The starting design was a 120-residue nanobody directed at a heavy-metal-associated domain-containing protein from Cytobacillus. It sat across a helix of the target, the loop that follows and the neighboring strands.

Target: MSETTLHIKGMTCEKCVEAIENSLLAINGVERALVDLNEETAVVQYDQNQVKEQQLKDAVQNTGYQLGQ

Starting nanobody: QVQLQESGGGLVQAGGSLRLSCAASGSTDSSLYAGWYRQAPGKEREQVAGIGRNGNTNYADSVKGRFTISRDNDTVYLQMNSLKPEDTAVYYCAAAYRDYDRGGWWSRYWGQGTQVTVSS

Computed backbone of the complex, before any changes:
Amino acid sequence: MSETTLHIKGMTCEKCVEAIENSLLAINGVERALVDLNEETAVVQYDQNQVKEQQLKDAVQNTGYQLGQ
Amino acid sequence: QVQLQESGGGLVQAGGSLRLSCAASGSTDSSLYAGWYRQAPGKEREQVAGIGRNGNTNYADSVKGRFTISRDNDTVYLQMNSLKPEDTAVYYCAAAYRDYDRGGWWSRYWGQGTQVTVSS
């Protein structure tokens, strides 16, 4: 079980948060996610034997948001 | 605690249809997303279909055009048409619920599985 923090630019609304949460939790191997609108972050707990961090990044970008540093 | 219960599995001949259901209990909210997954003996579990709270759906290439995921309140369905022997597996539903007891994280919960067997 691994954890990563993704930084997400332009996350300004509750619907944005929900879209990102949905995209992450749809991935097989993601166990938990917590999105913080004020910090513009998503913390994701996942099984690195099933999911690679790049898949998490791709899922967020596919919702239309850019990743930050 | 959220509990998911699958039903509708069974034995069916190739070309037949089955409809799986997944009922949730123990949650105060609707799920964020829900999905159906399957695992054949000796293979890794794979996603078959998913549906988000907004109604958007996705399907594995191997089932597109044959399977339809839907939801009605707290129940998630998988309509399986034109079944093939290679669809034989244990089918699991999974859904994400907010866990207010653990800091409000969205957590994935799993059902116990229902056997689907497609004979040739």

Residues are numbered sequentially along each chain, not by an antibody scheme. On the target's helix, nanobody L32 and Y33 in CDR1 covered the stretch from E18 to A26, R53 in CDR2 formed a salt bridge with E18, and A96 in CDR3 rested against L25. Framework Y37 met N28 in the target's loop. Further along CDR3, W105 lay on the strands, W106 reached both helix and strand, and R108 hydrogen-bonded to the target's backbone around the loop.

All structures here were computed rather than measured, and each change in binding reflects a model's assessment of the predicted interface.

The first candidate carried G52Y in CDR2, where the glycine only grazed target N22. Predicted affinity was essentially unchanged, and the starting design remained the current lead. The tyrosine rested against target N22 and A26, but the added contact brought no evident benefit.

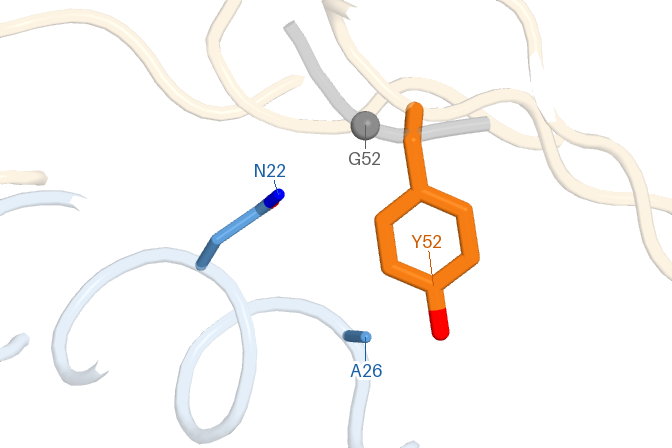
G52Y beside target N22 and A26, with the old side chain in gray, the new one in orange and target residues in blue. These views use one predicted model apiece and draw its polar contacts as dashes; the description keeps to bonds found in a majority of the models.

R108E replaced the arginine that hydrogen-bonded to the backbone of target L25, I27 and V30 and paired its own backbone with that of E31. This candidate was predicted to bind far worse, and the model could not place it reliably. Backbone carbonyl oxygens carry partial negative charge, so a site that suits a cation would probably repel a carboxylate.

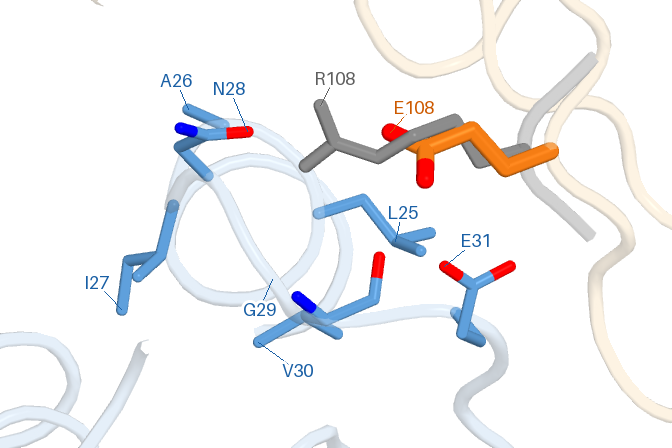
R108E, laid onto the earlier design's pose, with target residues L25 through E31.

In CDR1, Y33S removed a ring that lay against target N22 and A26. The mutation was predicted to weaken binding. No dependable pose emerged, though a plausible explanation is that serine was too small to cover the helix surface.

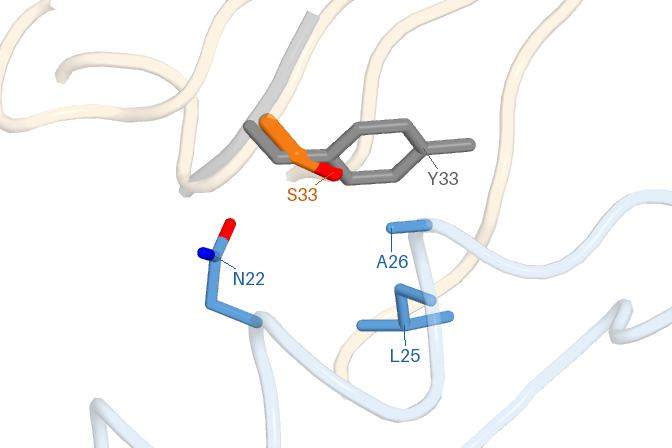
Y33S with target N22, L25 and A26.

Two mutations came together next, N54D and S107T. Nanobody N54 had no consistent contact with the target, while S107 brushed target E31 and R32. The pair was predicted to bind better and became the current lead. D54 still made no lasting contact, whereas T107 settled against target R32. Threonine's extra methyl group may have helped, but neither mutation was tested alone, so the gain cannot be assigned to either.

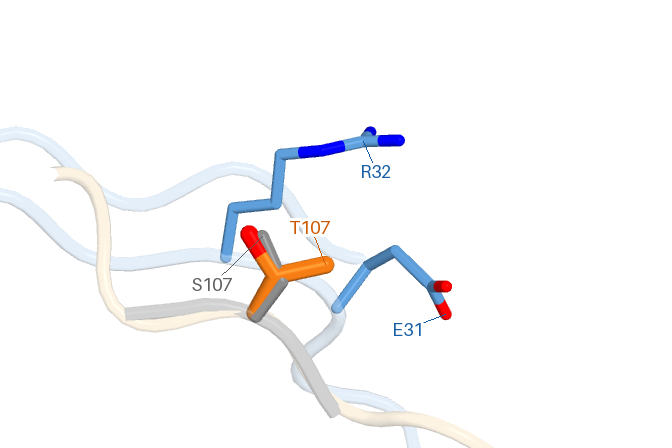
S107T with target E31 and R32.

Y33T was made on this new lead, in which the tyrosine contacted target L25 and A26. The predicted effect was negative. Threonine only skimmed target N22 and L25, suggesting that a short side chain could not reach far enough, even with a methyl group.

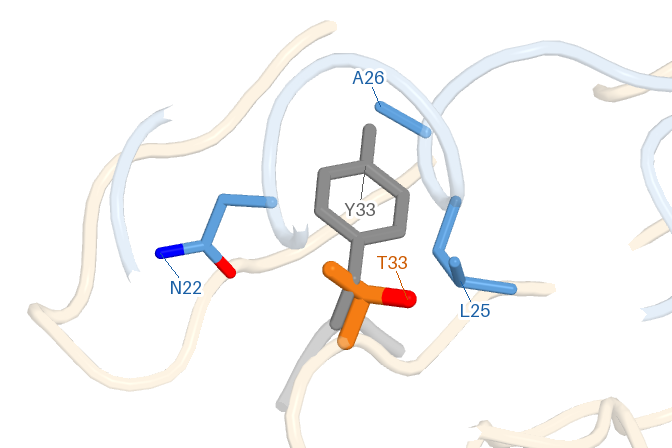
Y33T with target N22, L25 and A26.

R108S shortened the arginine, which still bonded to the backbone of target L25, I27 and V30 and now also leaned on E31. Predicted affinity was lower. Serine kept the bond to V30 and the backbone pairing with E31, but lost L25 and I27. Nanobody Y33 gained contact with target N22, and Y37 bonded to the backbone of A26, yet these apparently could not make up for a long, charged hydrogen-bond donor.

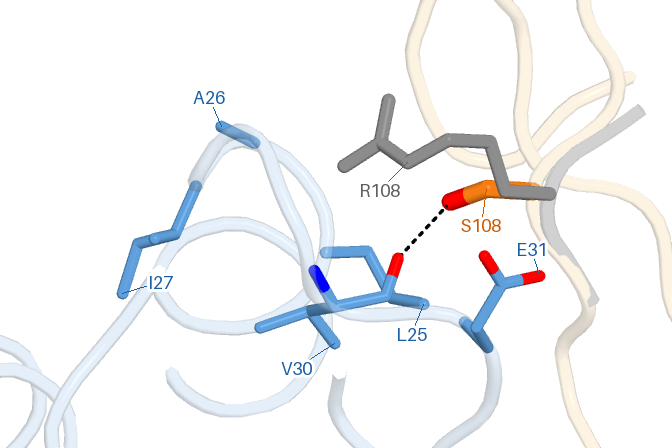
R108S with target L25, A26, I27, V30 and E31.

R108K exchanged the same arginine, with its hydrogen bonds around the target's loop, for lysine. The mutation was computed to be favorable and was carried forward. Lysine preserved all the arginine's contacts. In the framework, Y37 gained a hydrogen bond to the backbone of target A26, and R45 formed hydrogen bonds with target N28. The compact ammonium group may have fitted among the carbonyls more neatly, letting the framework draw closer.

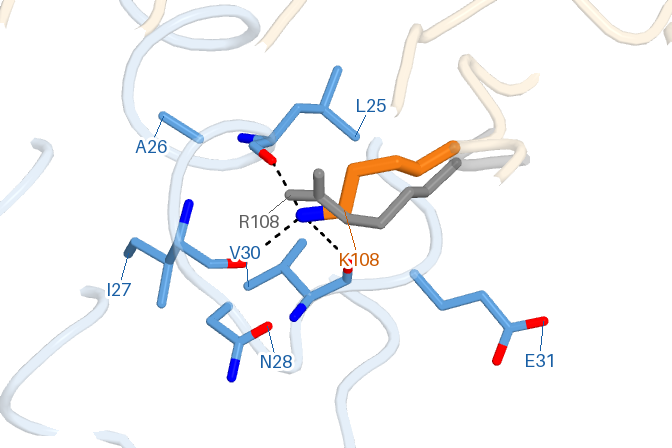
R108K with target L25, A26, I27, N28, V30 and E31.

G52A added a methyl group to the glycine at the fringe of target N22. Predicted binding stayed about level, so the lead was kept. Alanine touched N22 just as lightly. Elsewhere, nanobody K108 gained contact with target L25, while R45 lost a hydrogen bond to N28.

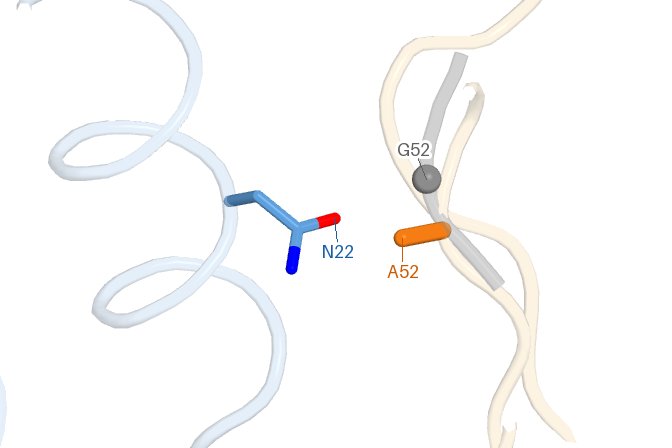
G52A with target N22.

Y33D put an acid in place of the tyrosine, which now spanned target N22, L25 and A26. It was predicted to weaken binding greatly. Aspartate scarcely reached N22 and A26, nanobody Y37 lost its contacts with target A26 and N28, and R45 lost its backbone hydrogen bond to N28. A short, charged group was probably ill suited to this partly nonpolar patch, particularly on a helix already bearing E18 and E21.

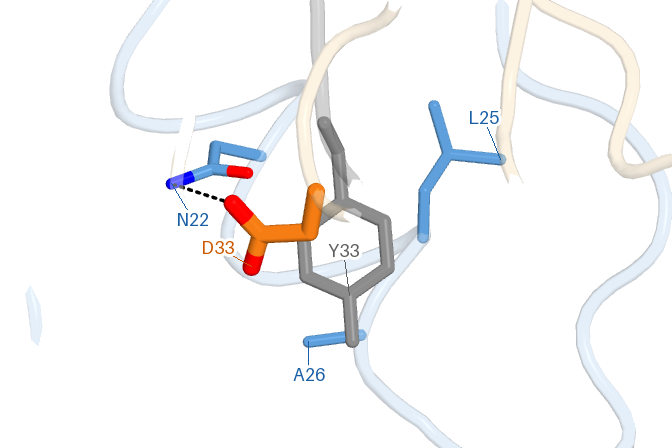
Y33D with target N22, L25 and A26.

Y33L offered the same three target residues an aliphatic side chain instead of the ring. The predicted effect was neutral, and tyrosine stayed in the lead. Leucine maintained contact with all three, although the nanobody lost the Y37 bond to target A26, an R45 bond to N28 and the A96 contact with L25. Taken with the serine, threonine and aspartate results, this suggested that position 33 needed nonpolar bulk more than aromaticity.

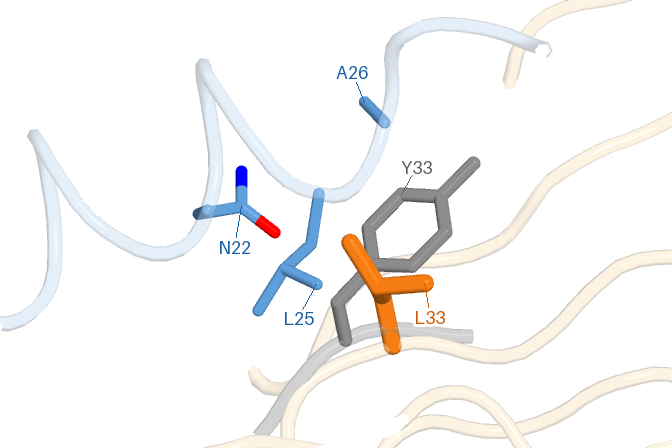
Y33L with target N22, L25 and A26.

T107P altered the threonine lying against target R32. The candidate was predicted to bind about as well as the lead and was not adopted. Proline made only glancing contact with target E31 and R32, and nanobody W106 lost contact with L25, while K108 gained it and R45 came to rest against N28. These shifts may have offset one another.

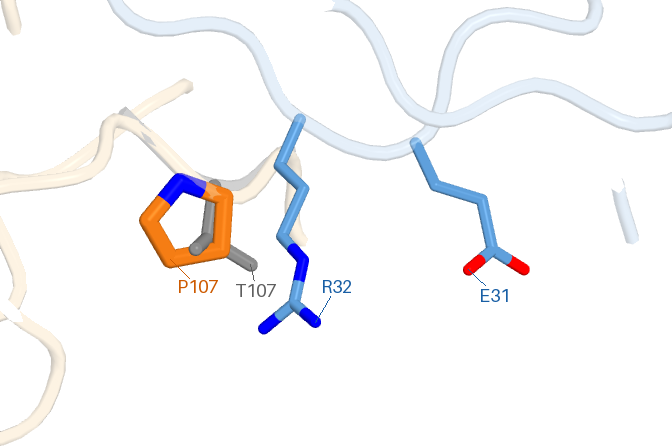
T107P with target E31 and R32.

A96I enlarged the alanine that rested on target L25. This was computed to be strongly unfavorable. Isoleucine still touched L25, but nanobody Y37 lost its contacts with target A26 and N28, and R45 lost a hydrogen bond to N28. The branched side chain probably overfilled a tight space and pushed the framework away from the target's loop.

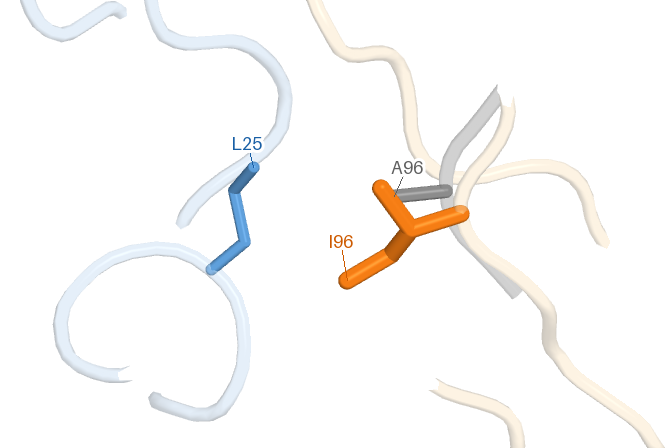
A96I with target L25.

G103P changed a CDR3 glycine that lightly brushed target L34. Predicted affinity was higher, and this candidate became the current lead. Proline had no persistent contact with the target, so the contacts do not explain the gain. One possibility is that its ring restricted the backbone and favored the bound shape of CDR3.

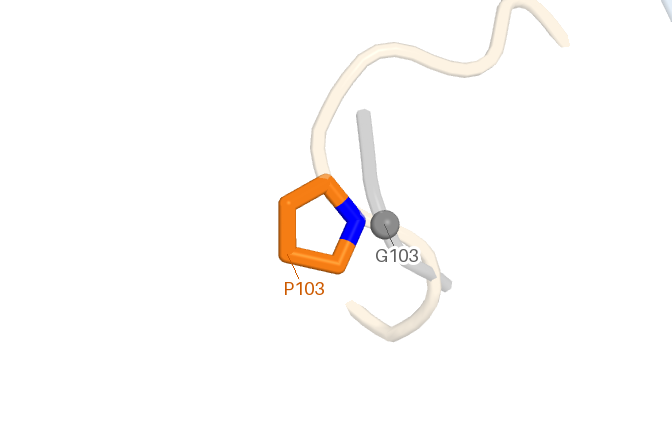
G103P, with no target residue close enough to be drawn.

R102L replaced an arginine that hydrogen-bonded to target Q45 and lay against target R32, despite their like charges. Predicted binding hardly moved, and the arginine was retained. Leucine made only faint contact with R32. Relief from repulsion may have balanced the lost hydrogen bond and packing.

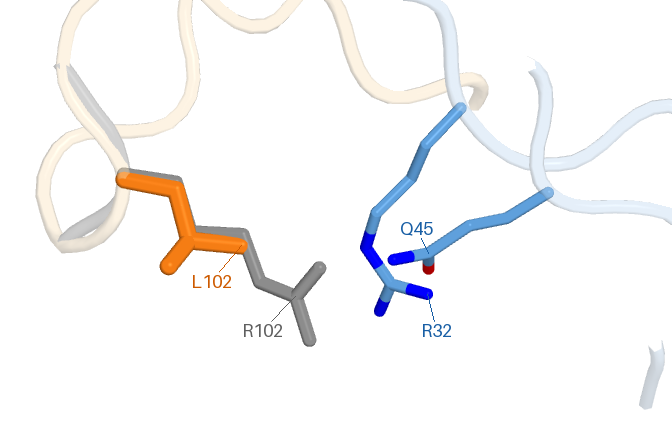
R102L with target R32 and Q45.

G52Y was then tried on the current lead, whose glycine still just grazed target N22. Here it was predicted to bind worse. The tyrosine and nanobody L32 both made contact with N22, but Y33 lost contact with target L25. The bulky ring may have disturbed the seating of CDR1. The same mutation had been neutral in the starting design, so its effect appeared to depend on the surrounding interface.

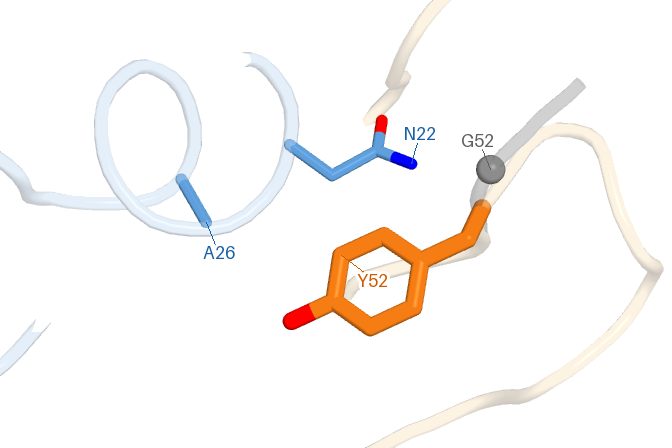
G52Y with target N22 and A26.

W105Y substituted a smaller ring for the tryptophan spread across target R32, A33, L34, V43 and Q45. The computed effect on binding was negligible, and the lead stood. Tyrosine held all these contacts except Q45, so a single ring seemed to cover enough of the strand surface.

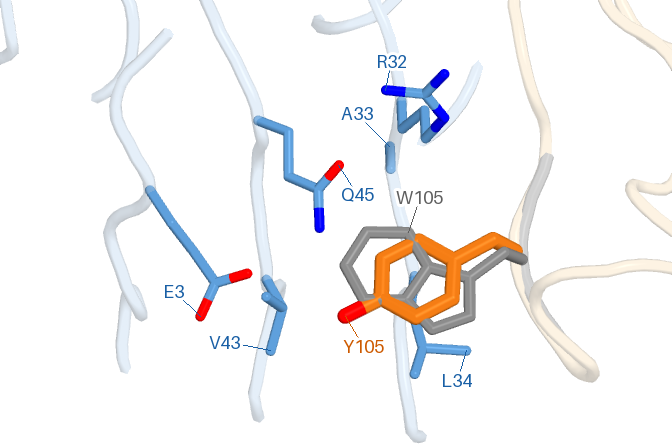
W105Y with target E3, R32, A33, L34, V43 and Q45.

W105V put a short, branched side chain in place of that tryptophan over the same strand residues. The mutation was predicted to weaken binding. Valine touched only target R32 and L34, losing A33, V43 and Q45. Hydrophobicity alone appeared insufficient without the breadth of a ring.

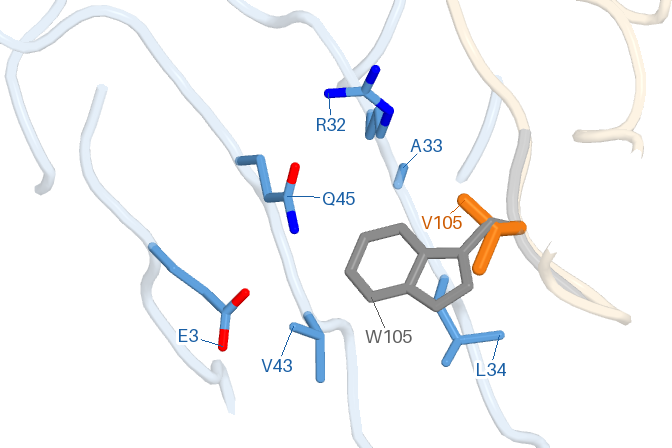
W105V with target E3, R32, A33, L34, V43 and Q45.

The best design overall combined N54D, G103P, S107T and R108K. It was predicted to bind far better than the starting nanobody, with a confidently modelled interface.

Final nanobody: QVQLQESGGGLVQAGGSLRLSCAASGSTDSSLYAGWYRQAPGKEREQVAGIGRDGNTNYADSVKGRFTISRDNDTVYLQMNSLKPEDTAVYYCAAAYRDYDRPGWWTKYWGQGTQVTVSS

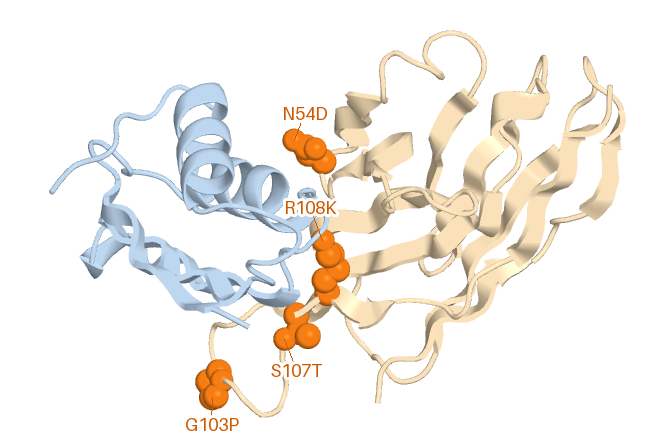
The final complex, with the target in pale blue, the nanobody in pale orange and the side chains that differ from the start as orange spheres.

Against this target, the predictions favored a long, positive side chain at nanobody position 108, with lysine ahead of arginine, donating hydrogen bonds to the backbone of target L25, I27 and V30. They favored a large hydrophobic residue, tyrosine or leucine, at 33 over the target's helix, and an aromatic ring, tryptophan or tyrosine, at 105 over its strands. Small alanine suited position 96 beside target L25. Proline was favored at 103, as was the pairing of D54 with T107, while 102 and 107 tolerated the alternatives tried.

The final model also included nanobody L32, R53 and W106 against the helix, and Y37 and R45 against target A26 and N28, though none of these nanobody positions was varied. The predictions argued most strongly against acids at 33 or 108 and added bulk at 96. They also disfavored short side chains at 33, 105 and 108 and, in the improved interface, a large ring at 52.